# Substitutions in a minibinder against a DUF393 domain-containing protein

The starting design is a 66-residue, three-helix minibinder that rests mainly through helices 1 and 3 on a largely hydrophobic, helical surface. That surface belongs to the target, a DUF393 domain-containing protein from a marine metagenome.

Target sequence: MKPILIYDGNCGFCLYWINIWKNKTKDRVEYAPYQSVANQFPQISLDQFERSVQLVKPDGEITEGAKAVLQVLAYNPSLVWLLRTYQNCSLFAKVAEVTYYFVAKHRSTLSSVLRWFSKGKLKLDL

Starting design: DELKEALKIMFKIFDGHYKKHPNAKSYKENKYLKKEFEKAEKEGKSEKDFLKIAVALFHAPVEYAD

Here is the predicted structure of the unmutated complex.
């Protein structure tokens, strides 16, 4: 059984990130919009799905938010250090979760950042 | 303020990782973002601008991972 990351399929900002994560995790993680699979996960409320991504792991554990994102990314060995830092440094973990929260809250305001990233330029030509 | 101080710590953590596990694109981007942070701090930029730097800081290692 593979882990499944469940995301908001009607959120264009979210889809940008999901496509990047898919590229980095290949076939090791399943990705599904909650609009398609919510009935299969009655333990996760609609409000939870709308609020943040949900990761359902093979052992049945469910995580959300920045923790879920880093757990997904850790399926790429080059990115495991991010999850380990999250686990070993509470300040890093707090910053990661706060960053996720503000990004999710202000996603319409941050749409220009999406165009910046979609050009593949972390050099920040903006 | 709290975001600025957190970013200073995050830059130290990421710099430490790239010294031990070099990835040329990620390291270069991290150095660029550090300069942008220092410039934004000196110019008194808004919380929104620091949030953009935080997003970019977390995005760089993902984008340039093998």

Binder helix 1 lies along target Trp81, Leu91, Phe92 and Val95, while helix 2 touches target Leu124. Helix 3 runs from target Phe102 past Trp17 to Leu73, and the binder's C-terminal backbone forms hydrogen bonds to target Lys24 and Asn76.

All structures and binding effects are computed rather than measured, and may be mistaken. Each mutant is made from and compared with the parent, meaning the best design up to that point. Substitutions are always in the binder.

## Pro61Trp

Pro61, in helix 3, only grazes target Leu79, Trp81 and Leu82. The Pro61Trp mutant is predicted to perform on par with the parent. The indole settles against target Leu82, while binder Asp66 loses its backbone hydrogen bond to target Asn76. The gain and loss may offset each other, and the parent is retained.

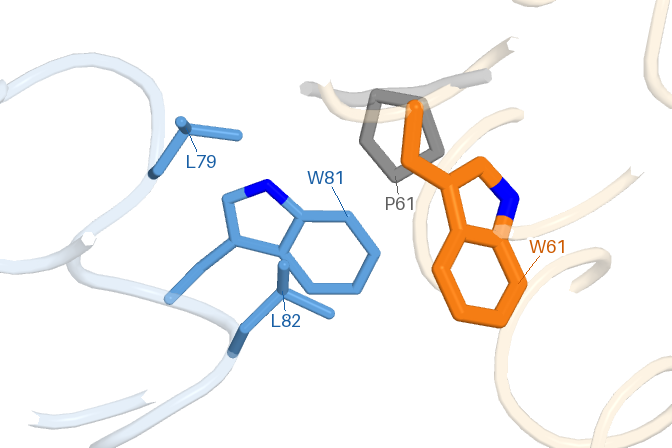
Pro61Trp, with the old side chain in gray, the new one in orange and target Leu79, Trp81 and Leu82 in blue. Here and below, any dashes link polar atoms that lie close in one sampled model; only those that persist from model to model count as bonds in the text.

## Phe14Arg and Glu63Arg

Phe14, in helix 1, sits among target Trp81, Leu82 and Phe92, and the backbone of Glu63, in helix 3, bonds to target Lys24. With arginine at both positions, predicted binding is far weaker than for the parent. The mutant cannot be placed reliably and is dropped. A charge in the hydrophobic site of Phe14 is a plausible cause, although Arg63 may contribute.

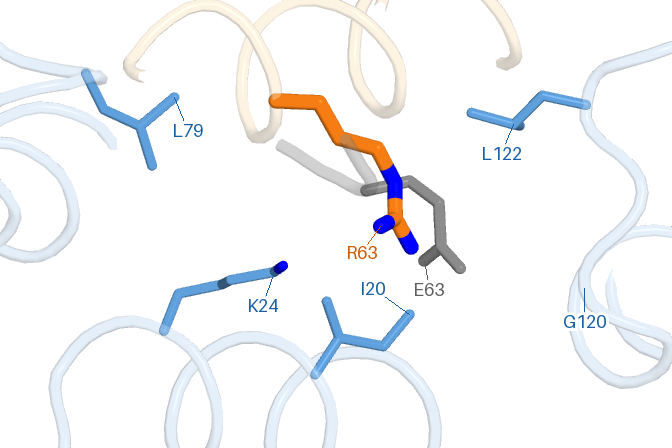
Glu63Arg, overlaid on the parent's pose, near target Ile20, Lys24 and Leu79.

## Ala6Asp, Phe14Val, Phe58Tyr and Ala65Arg

In helix 1, Ala6 touches target Val95, and Phe14 meets target Trp81, Leu82 and Phe92. Phe58, in helix 3, contacts target Phe92 and Ala96, while Ala65, in the tail, touches target Leu79 and bonds to target Lys24. Predicted affinity declines sharply. No dependable bound arrangement emerges, and the parent stays. Adding polarity and removing aromatic bulk probably suit this nonpolar surface poorly, but no single substitution can be blamed.

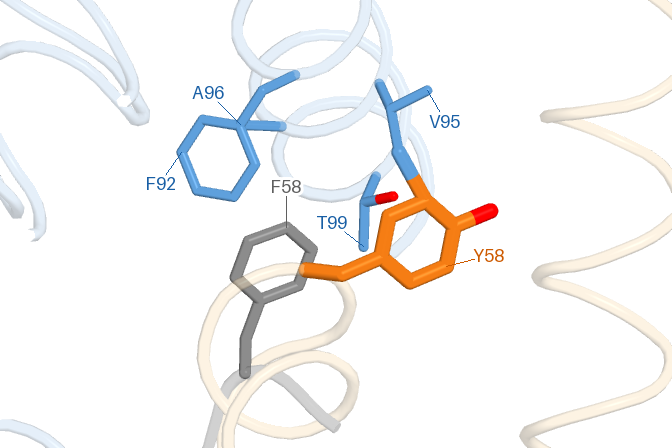
Phe58Tyr with target Phe92, Val95, Ala96 and Thr99.

## Phe58Asp and Ala60Asn

Phe58 lies against target Phe92 and Ala96, whereas its helix 3 neighbor Ala60 makes no lasting contact. This mutant is predicted to perform far worse than the parent. Its position on the target is uncertain, and it is set aside. Replacing an interface ring with a carboxylate, which is costly to remove from water, seems the likelier cause.

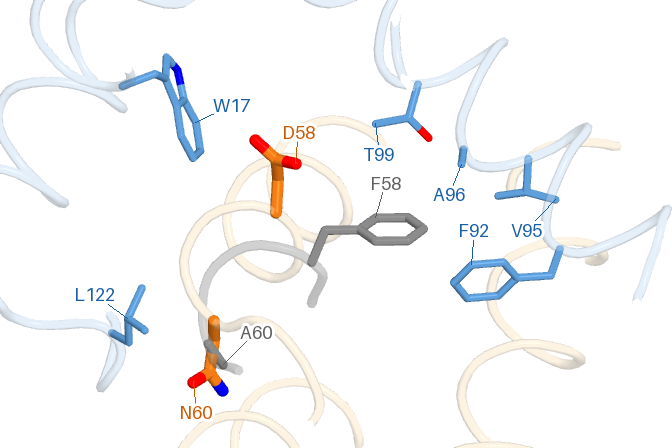
Phe58Asp and Ala60Asn, overlaid on the parent's pose, with target Trp17, Phe92, Ala96 and Leu122.

## Lys48Arg

Lys48, early in helix 3, touches target Thr109. With Lys48Arg in place, modelled binding is about the same as for the parent. Arginine keeps that contact, and binder Glu36 reaches target Leu124. One long, positive side chain appears to serve as well as the other, and lysine remains.

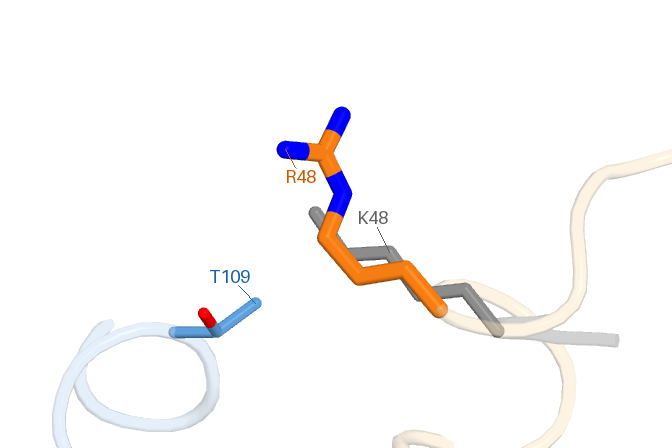
Lys48Arg beside target Thr109.

## Glu63Gln

Glu63, near the end of helix 3, forms a backbone hydrogen bond to target Lys24. Predicted affinity improves greatly with Glu63Gln, and this mutant becomes the parent. The bond persists, binder Lys48 and Lys52 gain contact with target Phe102, and binder Ala6 trades target Val95 for Leu91. Glutamine removes a negative charge while preserving size, which may help the helix settle on a hydrophobic surface. The unchanged local bond does not itself explain the gain.

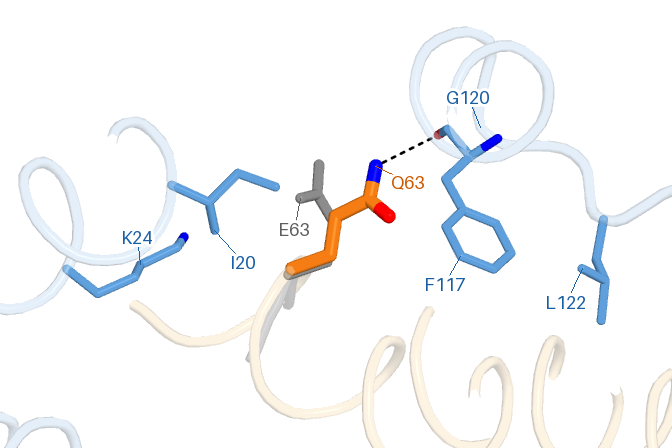
Glu63Gln with target Ile20, Lys24, Phe117 and Leu122.

## Met10Thr

Met10, in helix 1, contacts target Phe92 and Val95. The Met10Thr mutant is expected to perform on par with the parent. The shorter threonine reaches only Phe92. Binder Ile9 loses target Leu91, while binder Ile13 gains target Thr85, which may partly compensate. Methionine is kept.

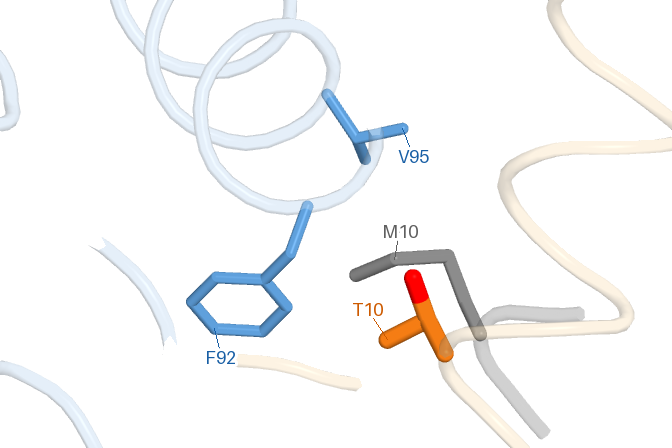
Met10Thr beside target Phe92 and Val95.

## His21Met and Val62Ile

His21 lies in a loop without steady target contact, and Val62, in helix 3, touches target Leu73. With both substitutions in place, computed binding is weaker than for the parent. Met21 also stays clear of the target and Ile62 still meets Leu73, so the contacts leave the decline unexplained. The pair is not carried forward.

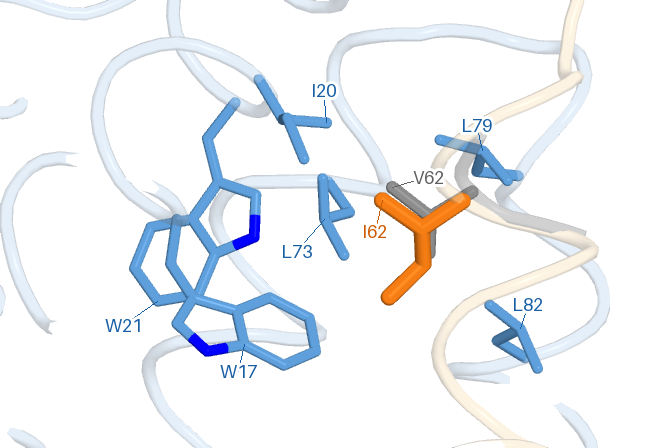
Val62Ile among target Trp17, Ile20, Trp21, Leu73, Leu79 and Leu82.

## Val55Ile and Ala65Ile

Val55, midway along helix 3, is surrounded by target Trp17, Thr99, Phe102, Val103 and Phe117. Ala65 touches target Leu79 and bonds to target Lys24. Predicted affinity falls steeply, and the parent stays. Ile55 retains only Val103 and Phe117, and binder Lys48 and Lys52 leave target Phe102. Ile65 touches target Lys24, but the backbone bonds from binder positions 63 and 65 disappear. Extra bulk at either site may keep helix 3 from seating closely.

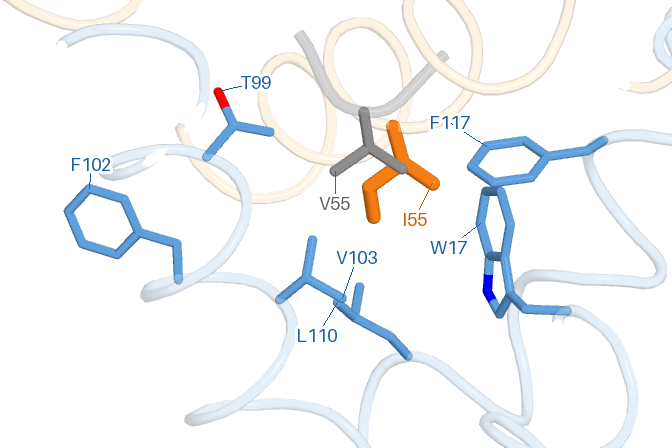
Val55Ile among target Trp17, Thr99, Phe102, Val103 and Phe117.

## Phe14Leu, Lys48Ile, Leu51Ile and Gln63Asn

Phe14 contacts target Trp81, Leu82 and Phe92. In helix 3, Lys48 and Leu51 lean on target Phe102, and Gln63 bonds to target Lys24. The mutant is predicted to perform far worse than the parent and is discarded.

The binder shifts, bringing both new isoleucines against target His106 and Leu110. Asn63 keeps the backbone bond, but Leu14 reaches only target Trp81, to which binder His17 loses its hydrogen bond. The new helix 3 contacts apparently fail to make up for a looser helix 1, though individual effects cannot be separated.

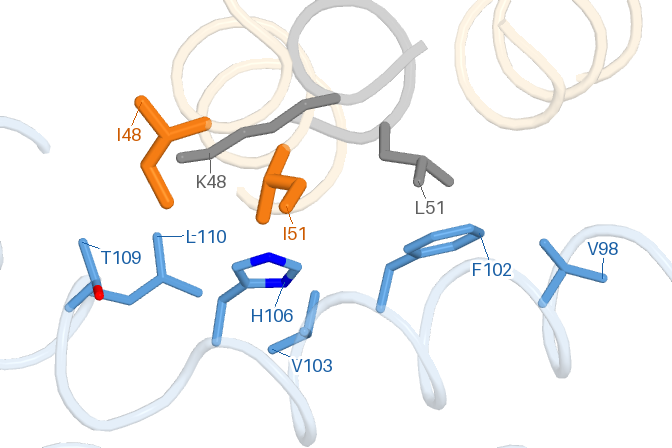
Leu51Ile and Lys48Ile with target Phe102, Val103, His106, Thr109 and Leu110.

## Glu47Asp, Lys52Leu, Pro61Ala and Asp66Asn

In helix 3, Glu47 has no stable contact, Lys52 touches target Phe102 and Leu126, and Pro61 touches target Trp81. The backbone of the terminal Asp66 bonds to target Asn76. Predicted affinity improves, and all four substitutions enter the parent.

Asp47 stays free, Asn66 keeps the bond, Leu52 brushes target Val113 and Leu122, and Ala61 brushes target Leu79 and Trp81. Contacts elsewhere are both gained and lost, with target Thr99 passing from binder Val55 to Leu51, for example. Removing a helical proline or another negative charge could help, but the contacts single out no cause.

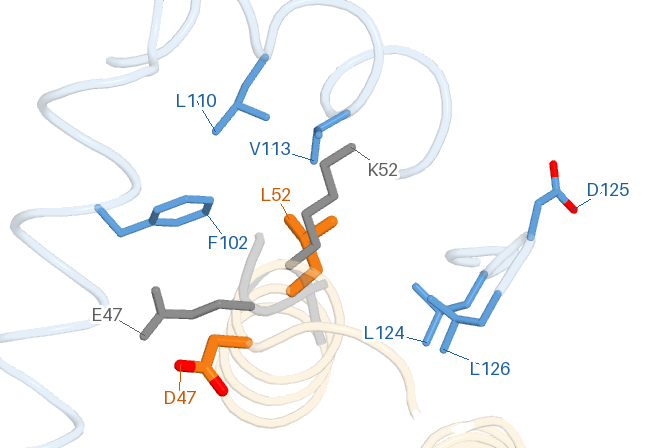
Lys52Leu and Glu47Asp with target Phe102, Val113, Leu124 and Leu126.

## Lys4Arg and Val62Ile

Lys4, in helix 1, makes no persistent contact, and Val62 touches target Leu73. With Lys4Arg and Val62Ile in place, predicted binding is stronger, and this mutant becomes the parent. Arg4 remains off the interface and Ile62 keeps Leu73. Among other shifts, binder Ile9 and Met10 regain target Leu91 and Val95, respectively, while binder Phe58 loses target Trp17. Since Val62Ile also appears in the weaker mutant with His21Met, the difference probably depends on the accompanying substitution or the changed parent.

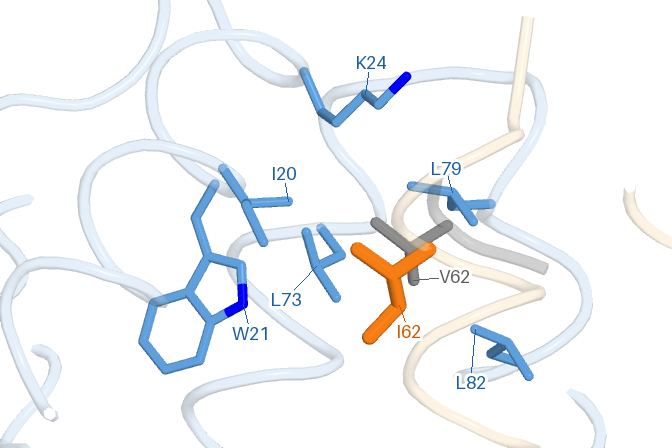
Val62Ile among target Ile20, Trp21, Lys24, Leu73, Leu79 and Leu82.

## Lys45Arg, Lys48Arg, Leu51Ala and Ile62Val

Lys45 sits in a loop, off the interface. Lys48 touches target Phe102 and Leu126, Leu51 touches target Val98 and Phe102, and Ile62 meets target Leu73. The mutant is predicted to perform far worse than the parent and is dropped. Arg45 stays free and Val62 keeps Leu73, but Ala51 loses Val98, Arg48 only skims Phe102, and binder Leu52 leaves target Phe102 and Leu124. Thinner packing around Phe102, perhaps from shortening Leu51, is a likely contributor.

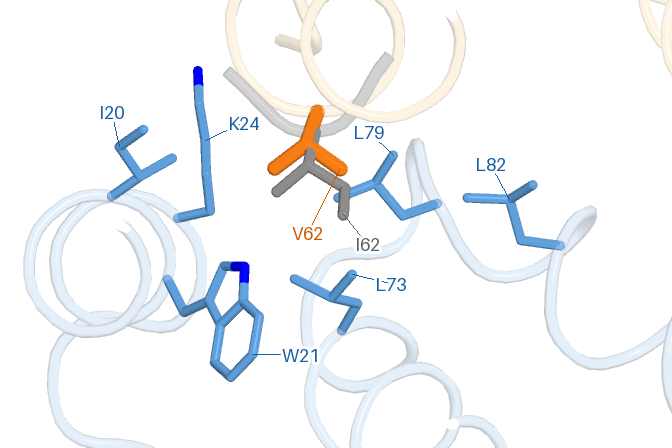
Ile62Val with target Ile20, Trp21, Leu73 and Leu79.

## Gln63Arg and Ala65Phe

Gln63 and Ala65 both bond to target Lys24 through the backbone, and Ala65 also touches target Leu79. Computed affinity drops far below that of the parent, which is retained. Both bonds survive and Phe65 adds target Ser78, but binder Leu51 and Leu52 lose target Val98 and Leu124, respectively. These modest changes hardly explain so large a decline. Positive charge near target Lys24 or bulk in the tail may be responsible.

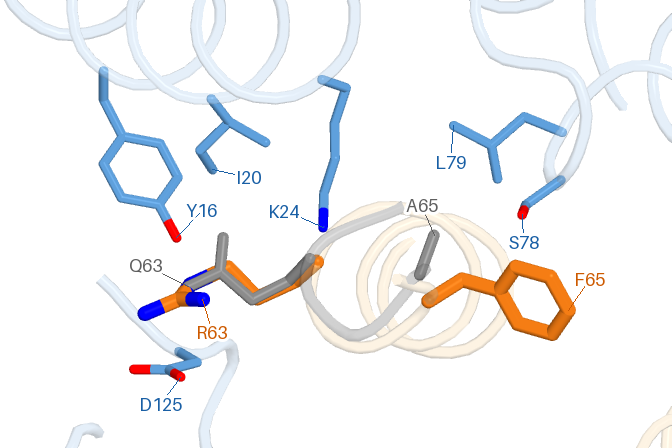
Ala65Phe and Gln63Arg with target Ile20, Lys24, Ser78 and Leu79.

## Asp1Ser and Met10Thr

The N-terminal Asp1 has no regular target partner, while Met10 contacts target Phe92 and Val95. With both substitutions in place, predicted binding is about the same as for the parent. Ser1 stays free and Thr10 keeps only Phe92. Binder Ile9, Lys48 and Leu52 lose target Leu91, Leu126 and Leu124, respectively, suggesting that these contacts matter little. Neither substitution is kept.

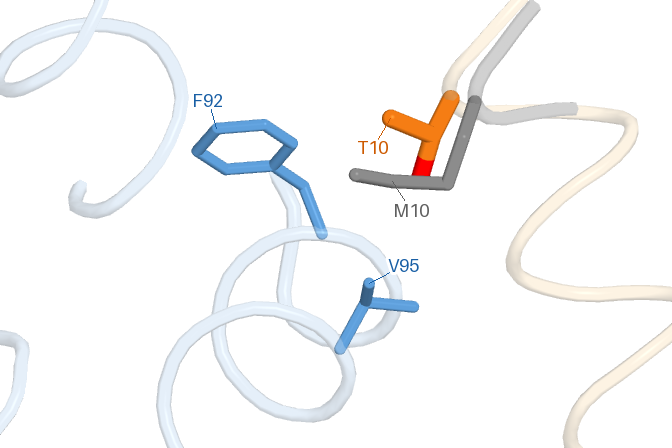
Met10Thr with target Phe92 and Val95.

## Lys48Arg and Leu52Arg

Lys48 and Leu52 share target Phe102 and also touch target Leu126 and Leu124, respectively. Predicted affinity shows no real departure from the parent, which stays. Both arginines contact Phe102, and Arg52 also reaches Leu126. Their aliphatic stems can probably cover the ring while the charges remain in water.

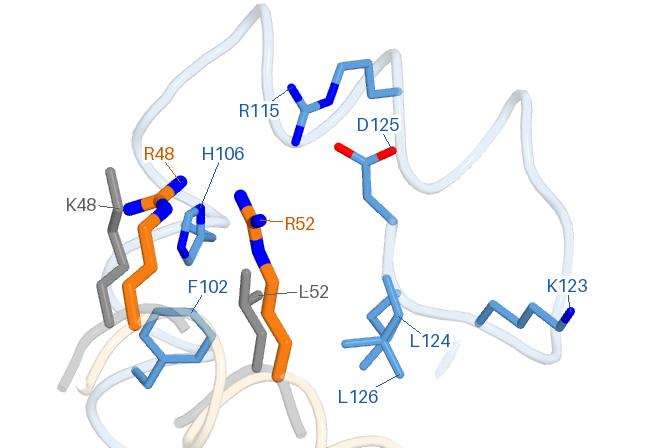
Leu52Arg and Lys48Arg with target Phe102, His106, Leu124 and Leu126.

## Phe58Pro and Gln63Arg

Phe58 rests against target Phe92 and Ala96, and Gln63 bonds to target Lys24. The mutant is predicted to perform far worse than the parent. It yields no trustworthy bound structure and is rejected. Proline removes the aromatic ring and probably distorts helix 3, although Arg63 may add to the loss.

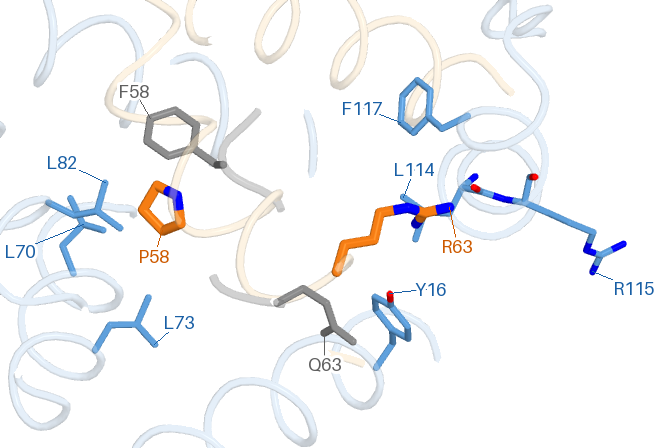
Phe58Pro and Gln63Arg, overlaid on the parent's pose, with target Tyr16, Leu73, Leu82 and Phe117.

## Met10Thr in the current parent

Met10, which still contacts target Phe92 and Val95, is here the only residue changed. With Met10Thr in place, expected binding is about the same as for the parent. Thr10 keeps Phe92, binder Ile9 loses target Leu91, and binder Phe58 picks up target Val95. The reach of methionine again seems dispensable, but the parent is unchanged.

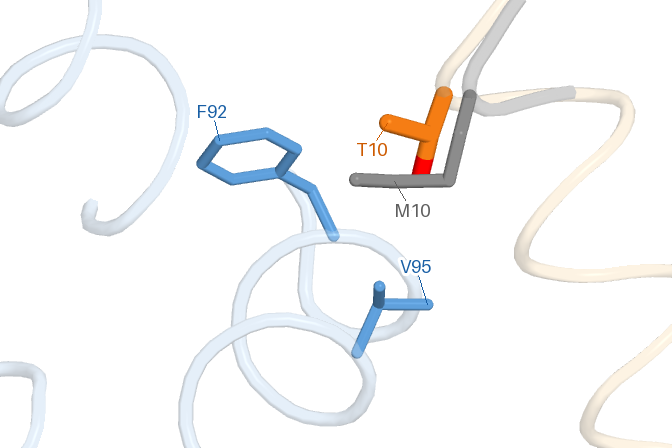
Met10Thr next to target Phe92 and Val95.

## Glu36Met and Ala65Leu

Glu36, in helix 2, makes no consistent contact, whereas Ala65 touches target Leu79 and bonds to target Lys24. Predicted affinity declines steeply. The binder cannot be positioned with confidence, and the mutant is dropped. Crowding at position 65 would fit the other mutants enlarged there, though none changes that residue alone.

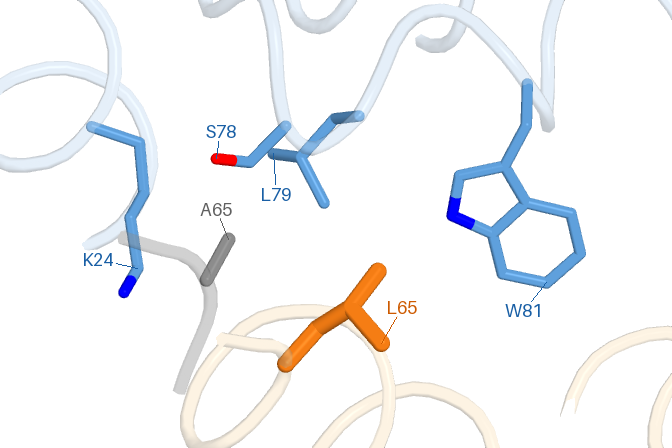
Ala65Leu with target Lys24, Ser78, Leu79 and Trp81.

## The final design

The best design overall carries Lys4Arg, Glu47Asp, Lys52Leu, Pro61Ala, Val62Ile, Glu63Gln and Asp66Asn. It is predicted to bind far better than the starting design, and its interface is modelled with confidence.

Final sequence: DELREALKIMFKIFDGHYKKHPNAKSYKENKYLKKEFEKAEKEGKSDKDFLLIAVALFHAAIQYAN

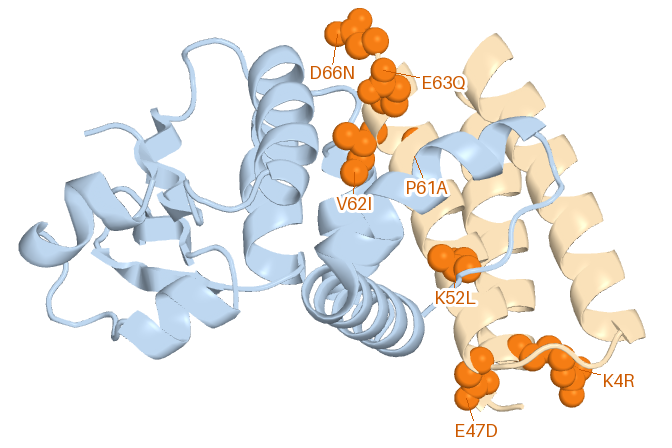
The final complex, with the target in pale blue, the binder in pale orange and side chains that differ from the start as orange spheres.

## What the target wants from a binder

The predictions favor a hydrophobic core in which binder Phe14 and Phe58 converge on target Phe92, with binder His17 hydrogen-bonded to target Trp81. Along helix 3, they favor keeping the aliphatic Leu51 against target Val98 and Phe102, and the compact Val55 against target Thr99 and Val103. In the best design, binder His59 also bonds to target Tyr16, and binder Ile62 meets target Leu73.

Near target Lys24, the predictions favor neutral glutamine at binder position 63, the only gain traced to a single substitution, and a small alanine at 65, both bonding through the backbone. There is more latitude at binder position 10, which accepts methionine or threonine, at 48 and 52, which accept arginine, and at 61, where proline, tryptophan and alanine are all accommodated.

The predictions argue against replacing either core phenylalanine, shortening Leu51, enlarging Val55 or Ala65, and placing arginine at 63. These cautions all come from mutants with several substitutions, so they are firmest where the pattern repeats, at binder positions 14, 58, 63 and 65.